The target is a cytochrome c domain-containing protein from Flavobacteriales: MITKLTLGFTFLTAVYGFFSNKNSDYISKTNNITRIEQQQTPLQKSIAQGKEIYTDFCVQCHLANGKGNGTTFPPLDGSNWLKTKITESIHAVKYGQKGEIIVNQKKYNGIMPPMGLSDEEVADVMNYILNSWSNKSTKMITLKEVAAVKP

The starting design is a 93-residue minibinder: MTKSLRMTMGDEEVTAEVTPYDDPDDPNLYLFTFTYDGETHEVIIKIDEEPEEIEIYDPEALKEMSRAERKAFMKAFHYLFLGGEVDDALLLQ

Predicted starting complex, target first:
């Protein structure tokens, strides 16, 4: 049985093809699904697009869980470097990262090559990373912010 | 140095070769050549040994590629130089 709380006492059932007038049936469930999709904020849209970019370019090193490999590839999940150095993080995604950094009190001196992402793709993947796993951010990384980061 | 790789990415085969790039001003340049979806691409990379560093010398070449082509490059580059999980790859020495 579909257990749900809608905006009201609409009852959703597993019995398809039967709809009461405005009484909660399949139409109400469809409307709720549509309403949820229509409530997607610009940040949520950017996060969804960024997930695709992460899967294509980042997951090989940082893994699906964002934890990296514990040695050459630092964690993104729970990263103090990521949270406190947003501009440098954008720069690393746009232009690559080399040299020693300290992430959560551990040294990392690997190389992250640039991946040829557009500024929009950089913004989207940053928003995904900043809002994935244990990471939460209410600030949206914007295209203009990414464009302002130079070599 | 020379390196080569043959792997799969989905249903597509990716091959890559790394060969010296003759530049009289920089002996540490190499040509990263890869083939994906029937197209061949070249990226100049620089490999230093002290300190050990590997970088994309000509990143503009990446911007001319599609997302799928860049993904193929990054997967091949990762397997040859950066380490990480190997998925559906056959390495040719």
């Amino acid at each position: 049985m579909i257990t749900k709380l809608t905006l009201g006492f609409t009852f959703l059932t597993a019995v398809y093809g039967f709809f009461s007038n405005k009484n909660s049936d399949y139409i109400s469930k469809t409307n709720n699904i549509t309403r949820i999709e229509q409530q997607q904020t610009p940040l949520q849209k950017s996060i969804a697009q960024g997930k695709e970019i992460y899967t294509d370019f980042c997951v090989q090193c940082h893994l699906a869980n964002g934890k990296g490999n514990g040695t050459t590839f630092p964690p993104l999940d729970g990263s103090n470097w990521l949270k406190t150095k947003i501009t440098e993080s954008i720069h690393a995604v746009k232009y690559g990262q080399k040299g020693e950094i300290i992430v959560n009190q551990k040294k990392y001196n690997g190389i992250m090559p640039p991946m040829g992402l557009s500024d929009e793709e950089v913004a989207d993947v940053m928003n995904y990373i900043l809002n994935s796993w244990s990471n939460k951010s209410t600030k949206m990384i914007t295209l203009k912010e990414v464009a302002a980061v130079k070599p | 140095m020379t390196k080569s790789l043959r792997m799969t990415m989905g249903d597509e085969e990716v091959t890559a070769e790394v060969t010296p790039y003759d530049d009289p001003d920089d002996p540490n340049l190499y040509l990263f050549t890869f083939t994906y979806d029937g197209e061949t691409h070249e990226v100049i990379i620089k490999i230093d040994e002290e300190p050990e560093e590997i970088e994309i010398y000509d990143p503009e070449a990446l911007k001319e590629m599609s997302r799928a082509e860049r993904k193929a490059f990054m997967k091949a580059f990762h397997y040859l130089f950066l380490g990480g999980e190997v998925d559906d790859a056959l390495l040719l020495q």

The site combines a helical stretch of the target, carrying D56, F57 and Q60, with a largely nonpolar loop running from P113 to G116. The target's K98 and E121 offer additional charges. The binder lays its second helix across both the helical stretch and the loop, while its first helix meets the loop and its fifth strand reaches K98.

All structures here are computed, and every verdict on binding is a prediction drawn from them rather than a measurement.

## Candidate 1: V86→L and L90→E

Binder loop residues V86 and L90 start with no steady target contact. The predicted effect of replacing both is strongly favorable, and this candidate becomes the baseline.

L86 only grazes target Q60, and E90 finds no partner, but binder K75 and E85 gain backbone hydrogen bonds to Q60. The benefit may be indirect, with the loop settling better against the target.

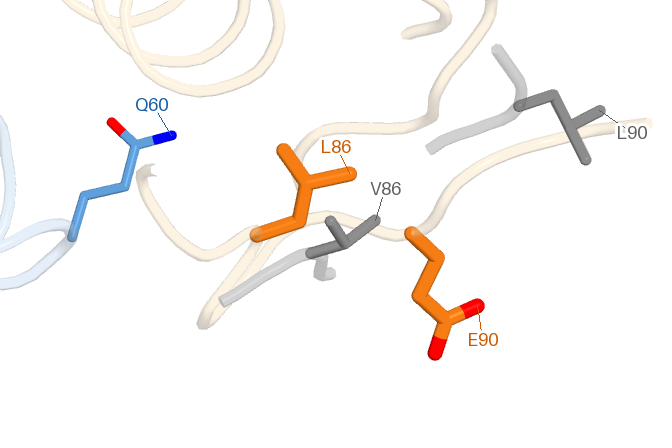
V86→L and L90→E with target Q60, showing old side chains in gray, new ones in orange and the target in blue. Each close-up shows one of several predicted models, with close polar atoms joined by dashes; the text counts only contacts that most of the models share.

## Candidate 2: E53→D

In the binder's fifth strand, E53 rests against target K98 and forms a salt bridge with it. The E53→D variant gains predicted affinity and is carried forward.

Aspartate keeps both interactions. A shorter side chain may lose less freedom on pairing, though the contacts themselves don't explain the gain.

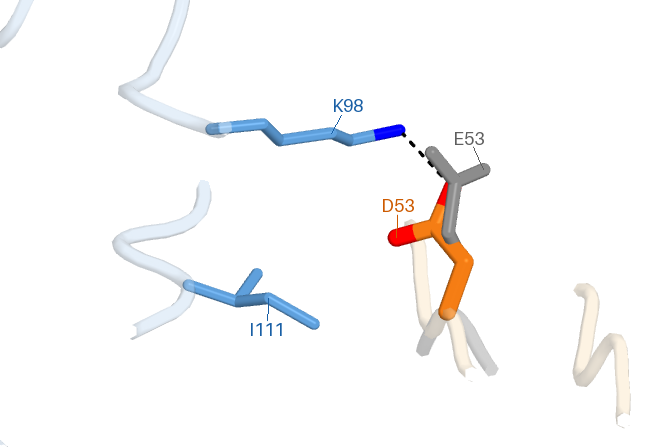
E53→D with target K98 and I111.

## Candidate 3: E12→K

Binder E12 sits in the second strand, without a steady partner on the target. In the model, E12→K leaves the binder about as sticky as before, so the baseline stands.

Lysine makes no lasting contact either, which probably explains why reversing the charge matters so little.

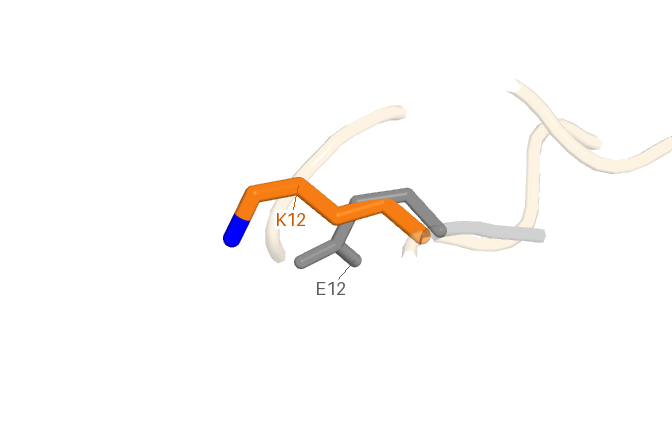
E12→K, with no target residue near enough to draw.

## Candidate 4: R67→K and H78→Y

Both positions lie in the binder's second helix. R67 forms a salt bridge with target D56, hydrogen-bonds to the E52 backbone and touches I53 and F57. H78 lies against target Q60 and C61, hydrogen-bonding to Q60. The prediction is much weaker binding than the baseline, and the pair is dropped.

K67 only brushes the target, while Y78 adds target P113 but loses the hydrogen bond. Looser packing at 67 is a plausible cause, although neither replacement is tested alone.

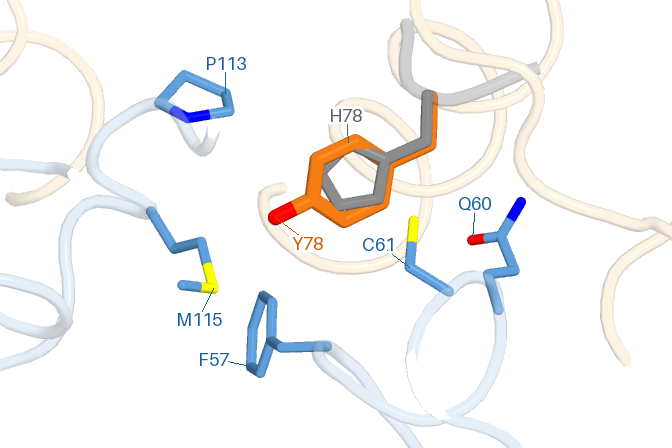
H78→Y with target F57, Q60, C61, P113 and M115.

## Candidate 5: L62→A and R70→D

L62, in the binder's first helix, covers target M115 and G116. R70, in the second, touches target F57, hydrogen-bonds to the G116 backbone and pairs with E121. For these replacements, predicted binding is far lower, and the baseline stays.

No reliable bound arrangement emerges, so the new contacts are unknown. Alanine probably gives up nonpolar packing, and aspartate would bring a negative charge toward E121.

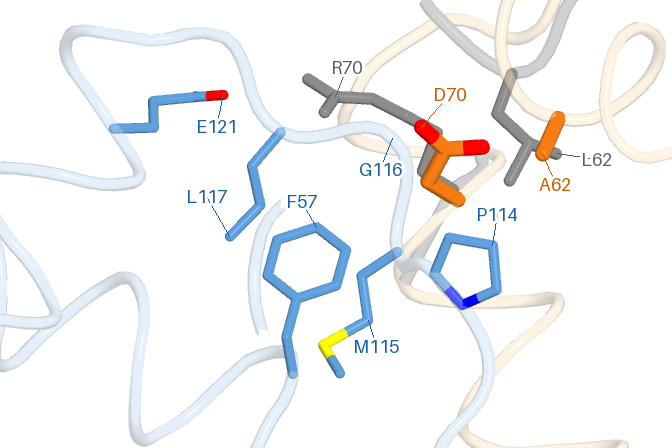
R70→D and L62→A with target F57, M115, G116 and E121.

## Candidate 6: K75→R and G83→V

Binder K75, in the second helix, hydrogen-bonds through its backbone to target Q60, while binder loop residue G83 skims target F73. These replacements sharply reduce predicted affinity and are discarded.

R75 now leans on Q60, and V83 still skims F73. Elsewhere, binder R67 trades target E52 for a salt bridge with E121, and binder K71 loses target F57, suggesting a shift in how the helix sits.

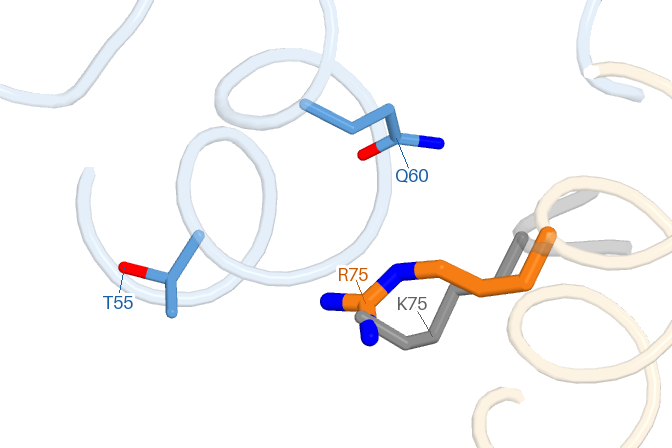
K75→R with target T55 and Q60.

## Candidate 7: F77→M and L82→F

F77 and L82, in the binder's second helix, both press against target P113. The computed effect of replacing them is strongly detrimental, so the baseline holds.

M77 still reaches the proline, but F82 has no steady contact. Binder P59 and K63 also leave the target loop, and H78 loses its hydrogen bond to target Q60. Both new residues are hydrophobic, so shape seems to matter here.

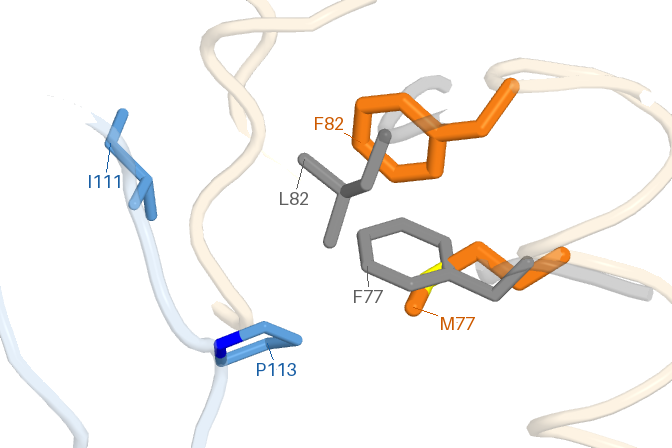
L82→F and F77→M with target I111 and P113.

## Candidate 8: R67→K and E85→F

Binder R67 spans target E52, I53, D56 and F57, and binder loop residue E85 bonds to target Q60 through its backbone. This variant is predicted to lose a great deal of affinity and is set aside.

F85 keeps the backbone bonds and adds target L63. K67 retains the D56 salt bridge and F57 but loses E52 and I53, while binder M74 slips off F57. Lysine at 67 now features in two large losses, hinting that positive charge alone is not enough there.

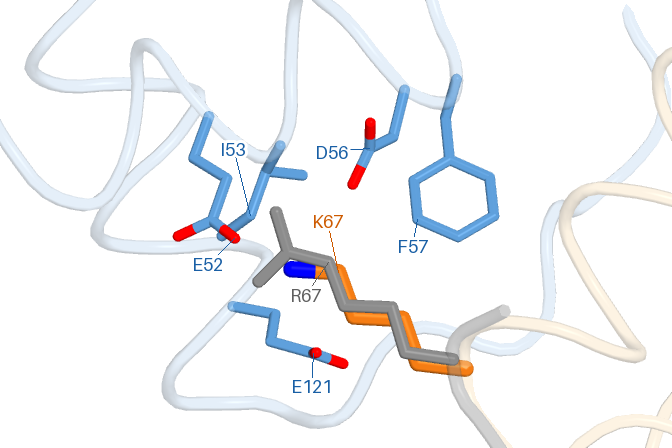
R67→K with target E52, I53, D56, F57 and E121.

## Candidate 9: E55→R and K71→Y

Binder E55, in the fifth strand, forms a salt bridge with target K98. K71, in the second helix, forms another with target D56 and touches F57. The replacements make the modelled binder far less sticky, and neither is kept.

The complex is too uncertain to read contacts from. Removing both charge pairs while placing arginine near K98 is a likely explanation.

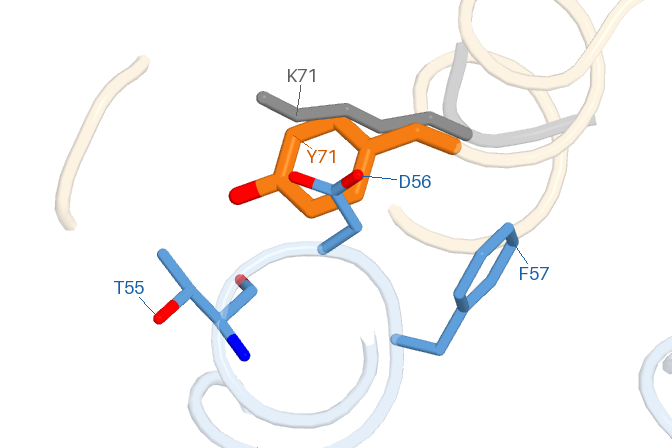
K71→Y laid onto the earlier design's pose, with target T55, D56 and F57.

## Candidate 10: P59→L and Y79→F

P59, in the binder's first helix, sits against target P114, and Y79, in the second, lightly touches target Q60. The computed verdict is weaker binding, leaving the baseline in place.

Both new residues keep those contacts, so the cause is unclear. One indirect change is that binder R67 lets go of target E52.

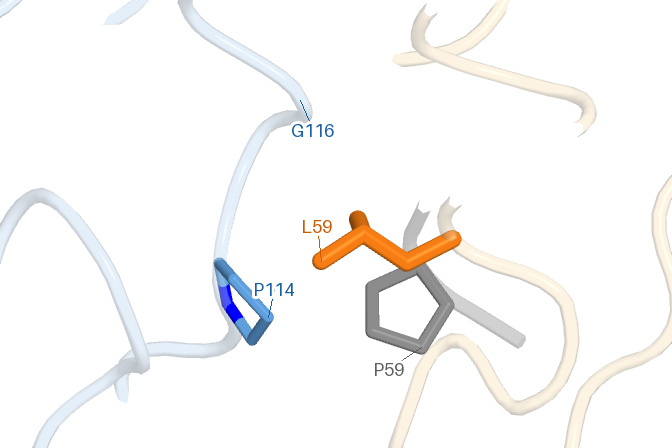
P59→L with target P114 and G116.

## Candidate 11: D53→K and H78→M

Binder D53 pairs with target K98, while binder H78 contacts target Q60 and C61. For this pair, expected binding is lower, and the baseline is unchanged.

K53 puts a positive charge beside K98, probably turning attraction into repulsion. M78 touches target Q60 and M115 but gives up C61 and the hydrogen bond, so it may contribute too.

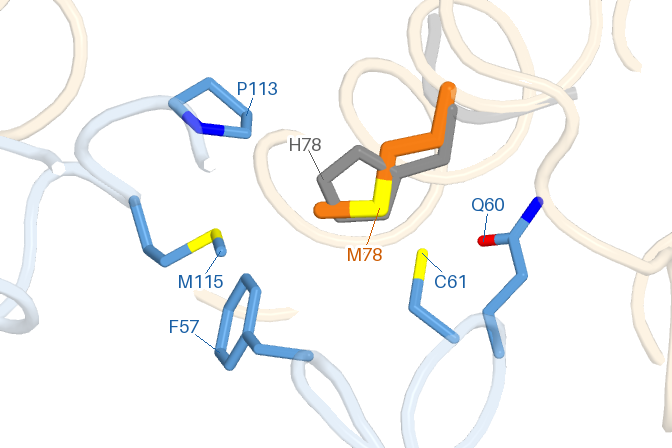
H78→M with target F57, Q60, C61, P113 and M115.

## Candidate 12: I54→V and H78→F

Binder I54, in the fifth strand, just reaches target I111. Binder H78 hydrogen-bonds to target Q60 and rests on C61. These replacements enhance predicted affinity, and both join the baseline.

V54 stays peripheral, whereas F78 nestles among target Q60, C61, P113 and M115, and binder L82 picks up I111. Broader nonpolar packing plausibly outweighs the lost hydrogen bond, though V54 may share the credit.

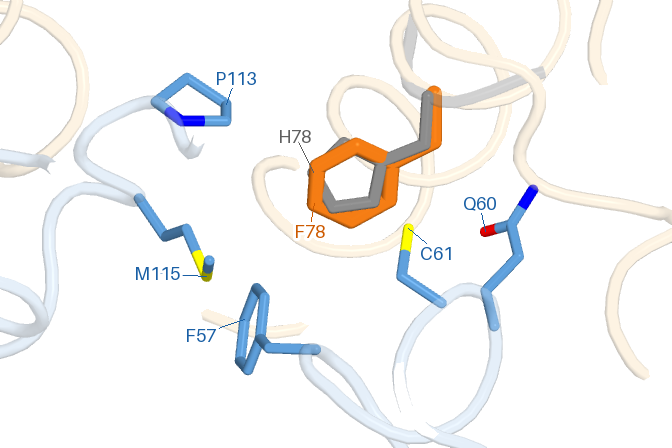
H78→F with target F57, Q60, C61, P113 and M115.

## Candidate 13: F78→L and E85→H

Binder F78 bridges the target's helical stretch and loop, and the backbone of binder E85 bonds to target Q60. The predicted effect of these replacements is very unfavorable, so they are dropped.

L78 loses target C61 and M115, and H85 merely grazes Q60. Binder E55, P59 and L62 also lose contacts. Leucine may be too small for the ring's space, but the missing backbone bond could matter as well.

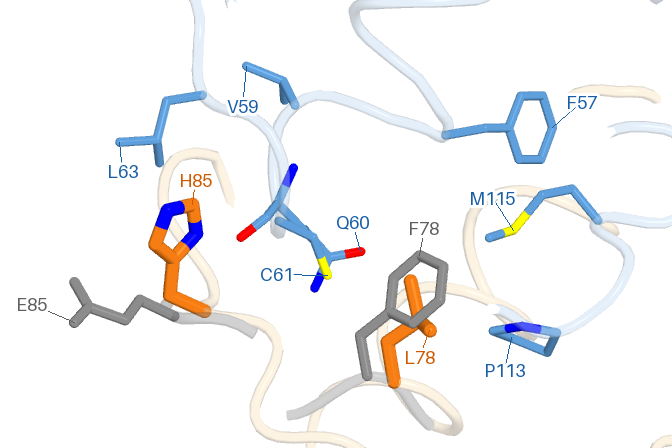
F78→L and E85→H with target Q60, C61, L63, P113 and M115.

## Candidate 14: A61→V and R67→Y

A61, in the binder's first helix, has no steady target contact. Binder R67 touches target E52, I53 and F57 and pairs with D56. The variant gains predicted affinity and becomes the baseline.

V61 remains without a partner. Y67 lies against target I53, D56, F57 and E121 and hydrogen-bonds to D56. A broad ring with a polar tip appears able to stand in for the salt bridge, although an indirect effect of V61 is possible.

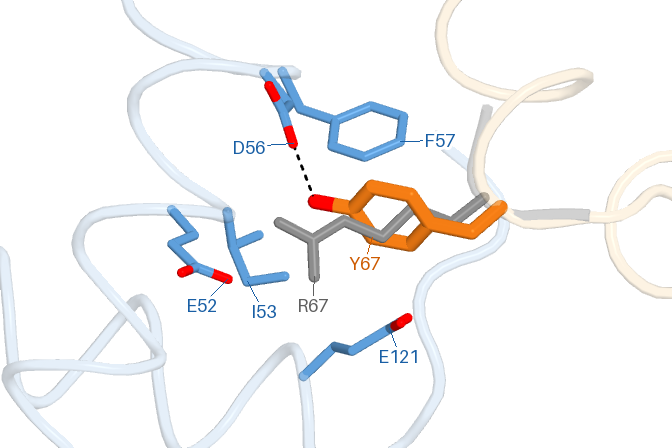
R67→Y with target E52, I53, D56, F57 and E121.

## Candidate 15: M74→V and G83→D

M74, in the binder's second helix, reaches target F57, P113 and M115, while binder G83 brushes target F73. These replacements reduce predicted affinity and are not kept.

V74 no longer reaches P113, and D83 stays at the fringe. Valine is shorter than methionine and less suited to a helix, while losing glycine may strain the loop.

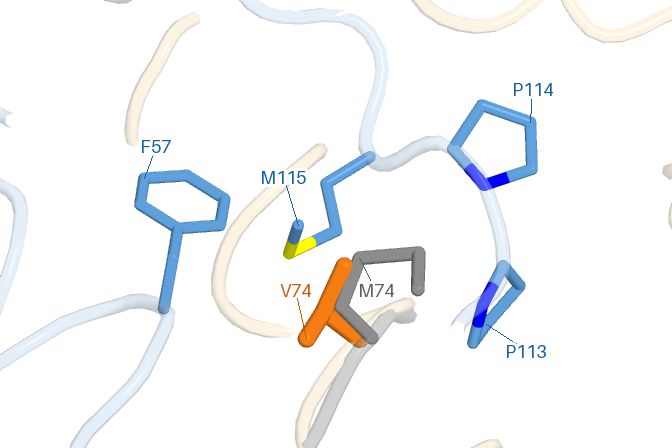
M74→V with target F57, P113, P114 and M115.

## What this target wants

The best design is candidate 14, which carries E53→D, I54→V, A61→V, R67→Y, H78→F, V86→L and L90→E. Its interface is modelled with confidence, and it is predicted to bind far better than the start.

Its sequence is: MTKSLRMTMGDEEVTAEVTPYDDPDDPNLYLFTFTYDGETHEVIIKIDEEPEDVEIYDPEVLKEMSYAERKAFMKAFFYLFLGGELDDAELLQ

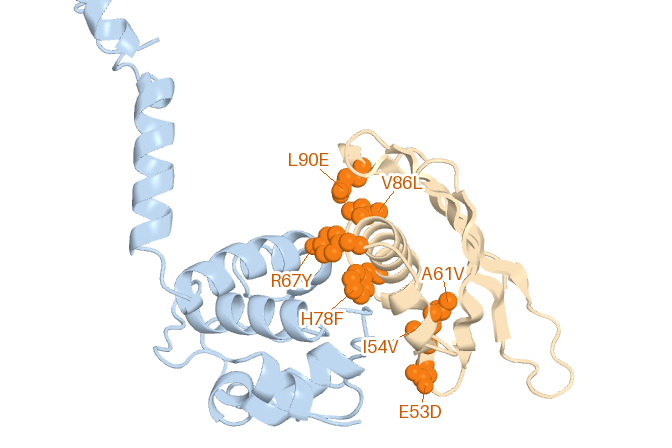
The final complex, with the target in pale blue, the binder in pale orange and side chains that differ from the start as orange spheres.

The predictions favor a closely fitted nonpolar center, with binder L62, M74, F77, F78 and L82 together covering target F57, P113 and M115. Long methionine suits position 74 and phenylalanine suits 78. At 67, they favor a side chain that packs broadly and can hydrogen-bond to target D56, as tyrosine does.

Around that center, they favor complementary charges: acids at binder 53 and 55 for target K98, binder R70 for target E121, and binder K71 for target D56. The binder's backbone at 75 and 85 should stay within hydrogen-bonding reach of target Q60.

The predictions discourage reversing those charges, shrinking or reshaping the central side chains, putting lysine at 67 and replacing G83. Those warnings all come from paired replacements, so each is less certain for any single position.